# Variants of a nanobody designed against a phosphoribosyltransferase

The target was a phosphoribosyltransferase from Alphaproteobacteria.

Target sequence: MADQPRFRRIDSTNIGDHYHLTPDDVCYFLFEYTAQKKYDYSATNNLISNLKKKPGSSSFAELRYKAGAIQKCAEYISSAVNRDNLLAWTIVPIPPSKQKSDPAYDDRLLRVCKLISAPAPLDIRELVIQAQSTVAAHEAAAGQRPTVDELLAIYSIDEPIAQPPPKSILLIDDVLTAGTHYRAIHTVLSRRFPGVPIHAMFIARRVFPPDAATTGFPVSL

Starting nanobody, numbered sequentially along the chain: EVQLLESGGGEVQPGGSLRLSCAASGFTLSTFIMSWYRQAPGKQREWVSTIYHNGRIRYAESVKGRFTISRDNAKNTLYLQMSSLRAEDTAVYYCAKGDPNPLLRTDNPLEQLYWGQGTLVTVKP

In silico complex, binder last:
Amino acid sequence: MADQPRFRRIDSTNIGDHYHLTPDDVCYFLFEYTAQKKYDYSATNNLISNLKKKPGSSSFAELRYKAGAIQKCAEYISSAVNRDNLLAWTIVPIPPSKQKSDPAYDDRLLRVCKLISAPAPLDIRELVIQAQSTVAAHEAAAGQRPTVDELLAIYSIDEPIAQPPPKSILLIDDVLTAGTHYRAIHTVLSRRFPGVPIHAMFIARRVFPPDAATTGFPVSL
Amino acid sequence: EVQLLESGGGEVQPGGSLRLSCAASGFTLSTFIMSWYRQAPGKQREWVSTIYHNGRIRYAESVKGRFTISRDNAKNTLYLQMSSLRAEDTAVYYCAKGDPNPLLRTDNPLEQLYWGQGTLVTVKP
């Protein structure tokens, strides 16, 4: 097994349940997270579970595992990208579902970005601000998840850090599900920075378990 | 239709200077990663220099301090100013269009999108 994962692109063969994506979207993922399974189902399920531990309600031990997962995600991204090319991109973490003033605020993606290894400082900017807290997608029941339009209503650009204008934008997110947050953020950024290429990288894409007789490939191991 | 047209090659004495040009058409040069490569007879194509879409520049160690990459966005043209030329700089020089994709390598010739036809630089013995 290789120690260096490789990004794969979302394309016509795997776009499936990522229904907010279109063929024009440039989205990459490292691993596959298996829905409806517990943290111990796969190395990827374990990584994602630890990455998403809640800051305001998790034990000290759980938060130590969260910190380790953040470090590992940064290491996986660092080994899978061209680090010199990365210096030419403005790196934008997907905003957390809670505002900074909320005790459940979770800056995990910003922390991952800051730990990505590069030969010079990366251009990391939290360009998209969420004006009010929402229920985190991984915690929400189906009827409680925000729509693209609802997110567009609460997303705005942090104008003080929009200068200098990005020449290209790389979005970082943990798990691609339907793609609702990606679509909303892509829309906000493309309106504000017309003509600027926007790519996205996900630690994992969500897949569903195969049927008992099917030998699908839902795990990275 | 994408085209890359190199010019400015020729013969030069050791220690001399040349300026290579690469006129681009069919795309906006400043939105891509642009590179110079060179290939001496019997050798593999070798990366020389890159200018990124955001203006960041890199050079191969063998040419640092002697070569300068630049672009003129209004003319959609890439340049390579070469000075202190040596016999080992003799090669066909190629302009290459690279994808700004962070997964691709600018110093890997197999990962470039388009190539020019090349312009010959000969440094006389």

All structures and binding outcomes here are computational predictions, and none has been measured.

## 1. Asparagine 101 to glycine

Changing asparagine 101 to glycine in CDR3 was predicted to be neutral. The asparagine side chain had hydrogen-bonded to target Tyr28, and its backbone to target Asn85. Glycine kept only the backbone bond, while binder His53 traded packing on target Lys167 for Trp89. The bond to Tyr28 therefore seemed dispensable. The starting design remained the parent sequence.

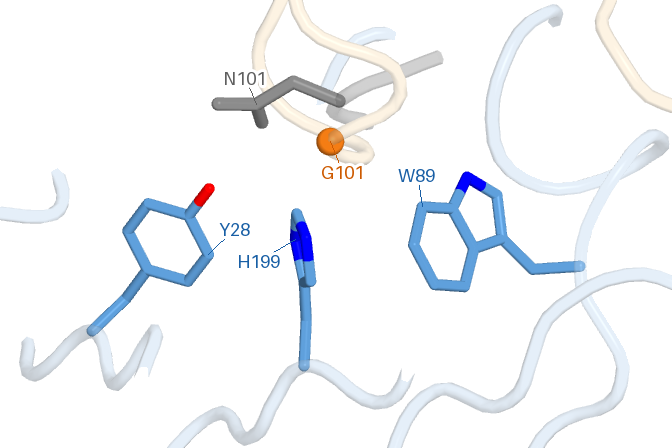
Asparagine 101 (gray) to glycine (orange), with target Tyr28, Trp89 and His199 in blue. In every panel, a dashed line is a polar contact in that particular model; the text goes by what most predictions agree on, which may be fewer bonds.

## 2. Histidine 53 to tryptophan

The candidate with histidine 53 changed to tryptophan, in CDR2, was predicted to bind worse and was dropped. Histidine had rested against target Ala88 and Lys167, hydrogen-bonding to Ser168 and the Ala88 backbone. The variant could not be placed reliably, perhaps because the larger indole could not reproduce that compact polar arrangement.

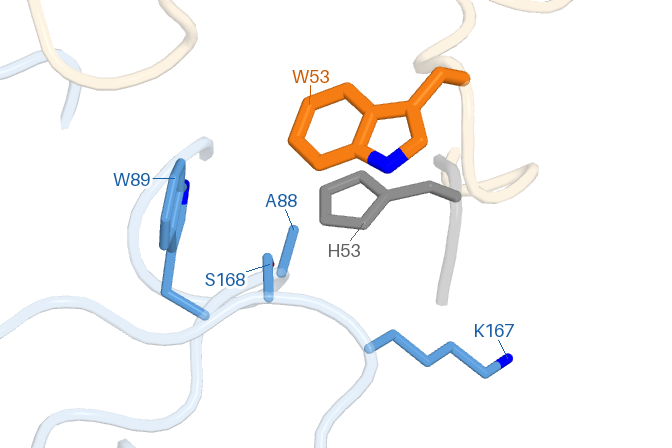
Histidine 53 to tryptophan, with target Ala88, Trp89, Lys167 and Ser168.

## 3. Arginine 56 to serine

Mutating arginine 56 to serine, also in CDR2, was predicted to be deleterious, so arginine stayed. Its long side chain had lain against target Leu87. Serine was probably too short to cover that hydrophobic residue, although no dependable complex emerged to show it.

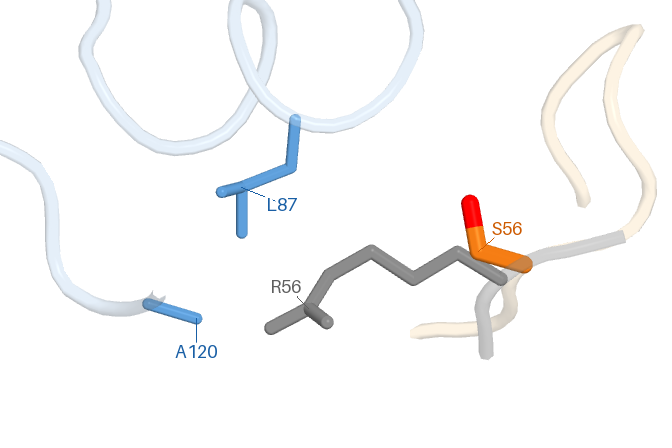
Arginine 56 to serine, with target Leu87 and Ala120.

## 4. Asparagine 54 to serine

The CDR2 mutation of asparagine 54 to serine came out behind in the prediction and was discarded. Asparagine had fitted against target Ala88 and Lys167. Serine is also polar but has less reach, which may have cost those contacts; the variant's position on the target was uncertain.

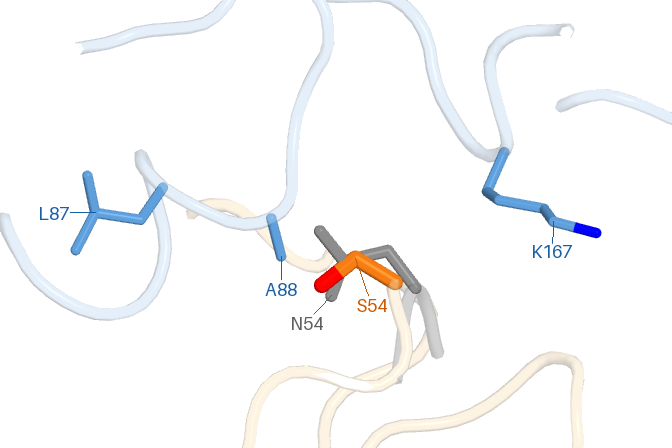
Asparagine 54 to serine, laid onto the parent's pose, with target Leu87, Ala88 and Lys167.

## 5. Isoleucine 33 to tryptophan

In CDR1, changing isoleucine 33 to tryptophan made the nanobody less likely to bind, by the model. Isoleucine had only grazed target Asn85, and tryptophan gave no convincing arrangement of the two proteins. A light contact need not mean spare room, and the indole may have crowded the site. Isoleucine was retained.

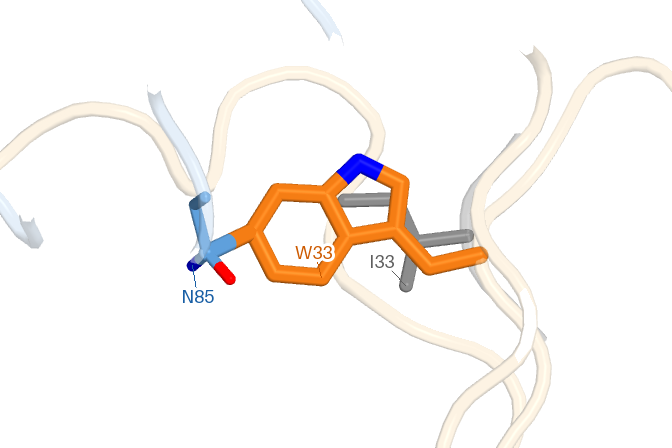
Isoleucine 33 to tryptophan, with target Asn85.

## 6. Arginine 58 to histidine

Worse binding was predicted for arginine 58 to histidine in CDR2, and the parent sequence stood. Arginine had leaned on target Asp84 and formed a salt bridge with it. Histidine, shorter and mostly uncharged at neutral pH, presumably could not replace that pairing, though its complex was too uncertain to inspect.

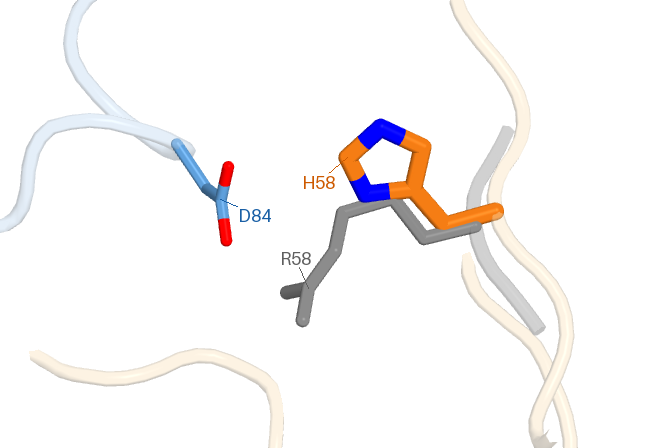
Arginine 58 to histidine, with target Asp84.

## 7. Asparagine 54 to valine

Changing asparagine 54 to valine was predicted to be deleterious and was not kept. The model gave no trustworthy picture of what replaced the contacts with target Ala88 and Lys167. Valine is similar in size to asparagine, but it lacks the amide and branches near the backbone, either of which might have suited this loop poorly.

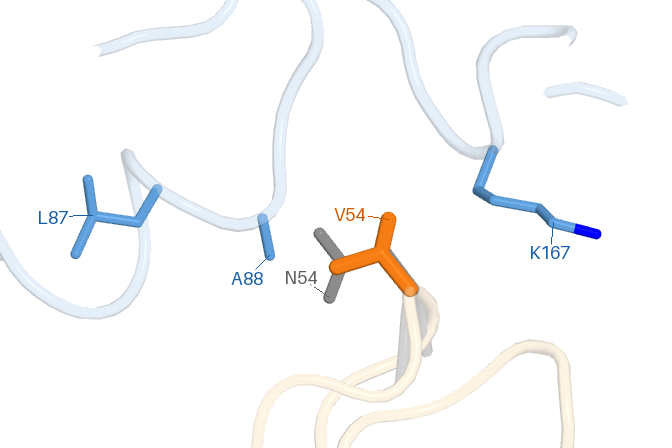
Asparagine 54 to valine, laid onto the parent's pose, with target Leu87, Ala88 and Lys167.

## 8. Arginine 56 to tyrosine

With arginine 56 mutated to tyrosine, the candidate came out about level in the prediction, leaving the parent sequence unchanged. The aromatic ring lay against target Leu87, as arginine had. Taken with the serine result, this suggested that covering the leucine mattered more than carrying a positive charge.

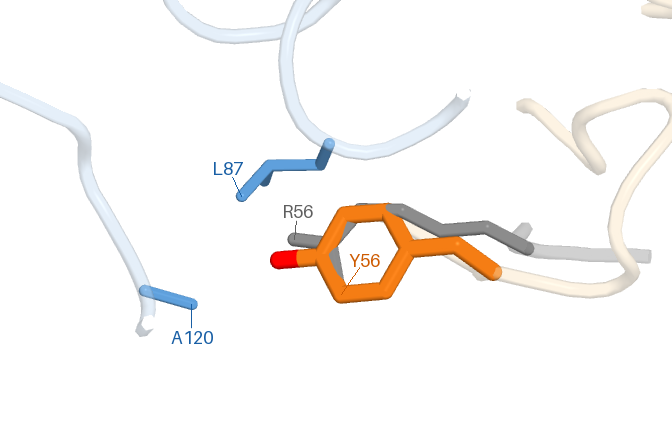
Arginine 56 to tyrosine, with target Leu87 and Ala120.

## 9. Arginine 56 to aspartate

The candidate changing arginine 56 to aspartate was predicted to bind worse and was set aside. It had no well-defined binding mode. A short carboxylate side chain would be a poor partner for target Leu87, and repulsion from target Asp84 may have added to the cost.

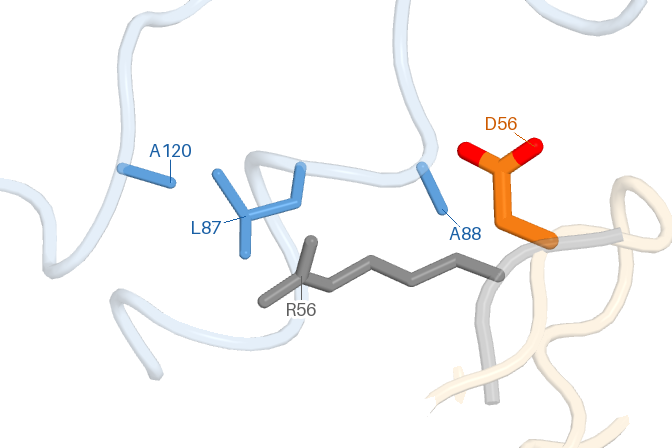
Arginine 56 to aspartate, with target Leu87, Ala88 and Ala120.

## 10. Asparagine 54 to phenylalanine

Mutating asparagine 54 to phenylalanine left the nanobody less likely to bind, by the model, so asparagine stayed. The fit against target Ala88 and Lys167 gave way to an unreliable placement. With small polar, branched and aromatic replacements all behind, this position seemed to depend on asparagine's particular shape, amide or backbone preferences.

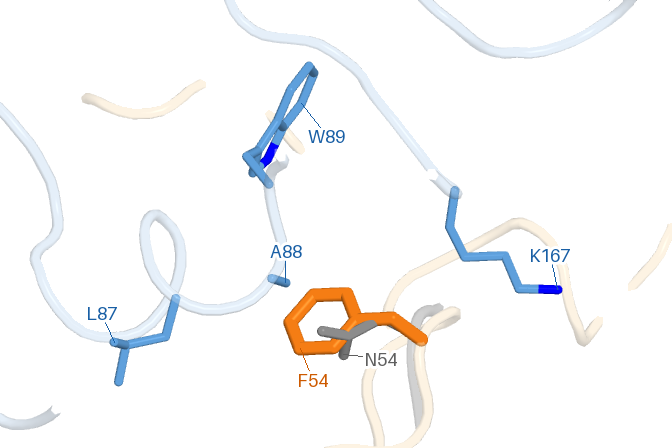
Asparagine 54 to phenylalanine, laid onto the parent's pose, with target Leu87, Ala88, Trp89 and Lys167.

## 11. Asparagine 101 to serine

Changing asparagine 101 to serine was predicted to be beneficial, and this candidate became the parent sequence. Serine preserved both the hydrogen bond to target Tyr28 and the backbone bond to target Asn85. Target Trp89 gained packing from binder His53 but lost its hydrogen bond to the backbone of binder Pro100. The His53 contact had also appeared with glycine, so it was unlikely to explain the gain alone. Perhaps a smaller side chain that remained polar fitted the loop more comfortably.

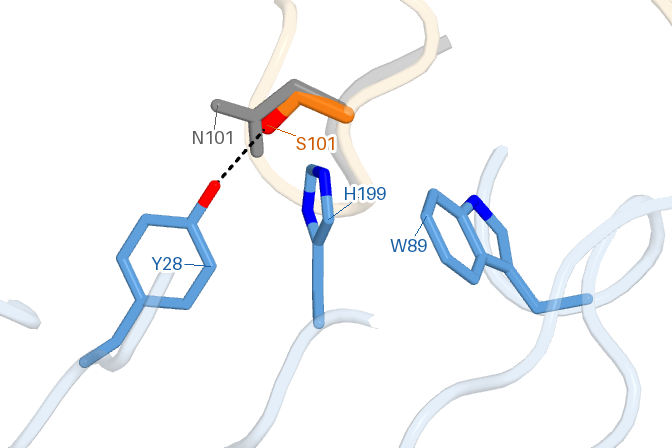
Asparagine 101 to serine, with target Tyr28, Trp89 and His199.

## 12. Arginine 56 to leucine

The mutation of arginine 56 to leucine was predicted to be neutral and was not carried forward. In the new parent sequence, arginine both contacted target Leu87 and formed a salt bridge with target Asp84. Leucine kept only the Leu87 contact. As with tyrosine, a good stretch of nonpolar surface appeared sufficient, something neither serine nor aspartate offered.

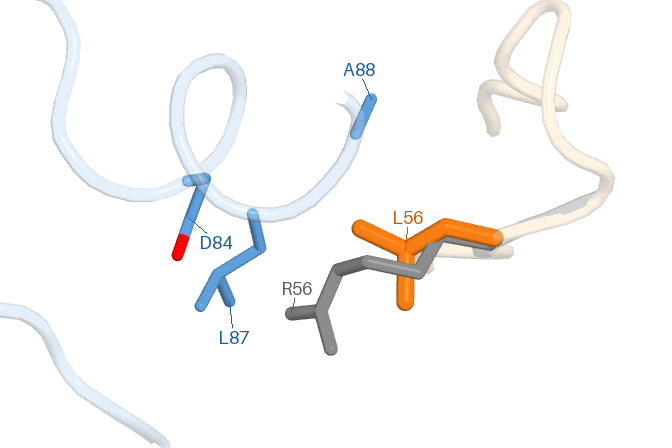
Arginine 56 to leucine, with target Asp84, Leu87 and Ala88.

## 13. Glutamine 112 to leucine

With glutamine 112 changed to leucine in CDR3, the candidate came out far ahead in the prediction and became the parent sequence. Neither residue made a persistent contact with the target, but the interface shifted elsewhere. Binder Ile33, Tyr52 and His53 gained packing against target Asn85, Asp84 and Ala88, respectively. Hydrogen bonds from binder Tyr52 to target Asn85 and binder Ser101 to target Tyr28 disappeared, as did the packing of binder Arg58 on target Asp84.

These exchanges did not readily explain so large a gain. Leucine may have acted indirectly, by influencing how CDR3 folded against the nanobody.

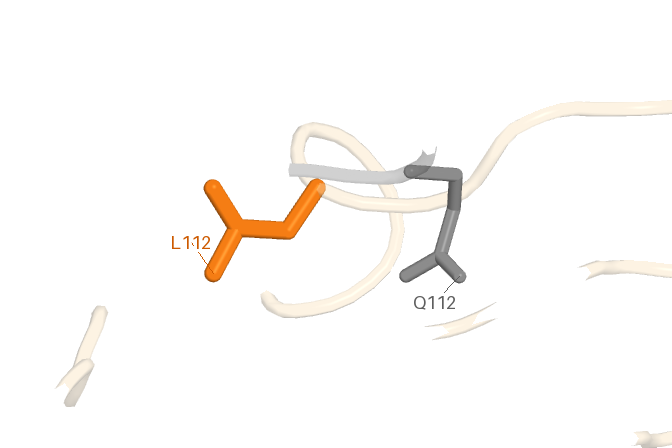
Glutamine 112 to leucine, with no target residue close enough to be drawn.

## 14. Arginine 58 to tryptophan

Mutating arginine 58 to tryptophan was predicted to be strongly deleterious, and arginine was retained. The salt bridge to target Asp84 vanished, and the indole found no lasting contact in return. Together with histidine, this pointed to a need for a long, positively charged side chain here.

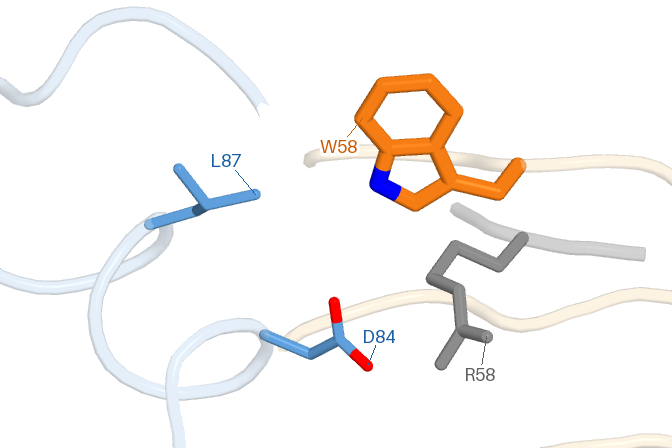
Arginine 58 to tryptophan, with target Asp84 and Leu87.

## 15. Proline 102 to aspartate

The candidate changing proline 102 to aspartate in CDR3 was predicted to bind better, and the mutation was kept. Proline had nestled against target Asn85, Leu86 and Trp89, with a backbone-to-backbone hydrogen bond to Asn82. Aspartate gave up that packing and bonded through its backbone to target Asn82 and Asn85.

Elsewhere, binder Ile33 gained contact with target Ala88, binder Tyr52 moved from target Asn85 to Leu87, and binder Asn54 bonded to that leucine's backbone. Binder His53 lost its contact with target Trp89, and binder Ser101 its backbone bond to target Asn85. Since the carboxylate had no evident partner, the benefit may have come from releasing proline's constraint on the loop.

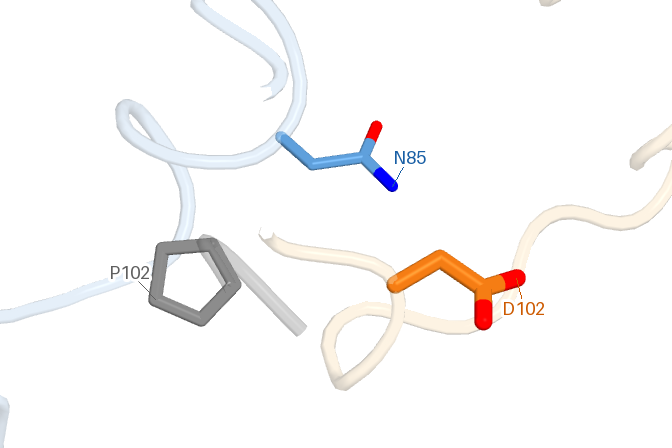
Proline 102 to aspartate, with the old binder laid onto the new pose, beside target Asn85.

## What the predictions favored

The best design combined asparagine 101 to serine, glutamine 112 to leucine and proline 102 to aspartate. It was predicted to bind far better than the start, with a confidently modelled interface.

Final sequence: EVQLLESGGGEVQPGGSLRLSCAASGFTLSTFIMSWYRQAPGKQREWVSTIYHNGRIRYAESVKGRFTISRDNAKNTLYLQMSSLRAEDTAVYYCAKGDPSDLLRTDNPLELLYWGQGTLVTVKP

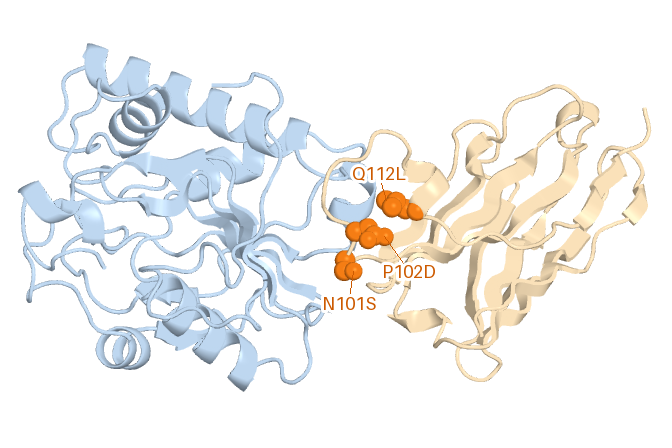
The final complex, with the target pale blue, the binder pale orange and side chains that differ from the start as orange spheres.

In CDR3, the predictions favored a small polar serine at 101, aspartate over proline at 102, and leucine at the noncontacting position 112. The loop's backbone hydrogen-bonded to target Asn82, Asn85 and Trp89. Binder Leu103 covered target Leu86, Trp89 and Met201, while binder Leu104 met target Phe7 and Tyr28. Binder Arg105 bonded to the target backbone at Gln4, Pro5, Ser79 and Ala80, despite the like charge of nearby target Arg6. Positions 103 to 105 were never varied, so their roles rested on the modelled structure alone.

In CDR2, the predictions favored histidine at 53 and asparagine at 54, compact hydrogen-bonding residues beside target Ala88 and Lys167. Position 56 accepted arginine, tyrosine or leucine against target Leu87, whereas position 58 did best with arginine opposite target Asp84. The changes to avoid, by the model, were tryptophan at 33 or 53, replacing asparagine at 54, short polar residues at 56, and giving up the salt bridge at 58.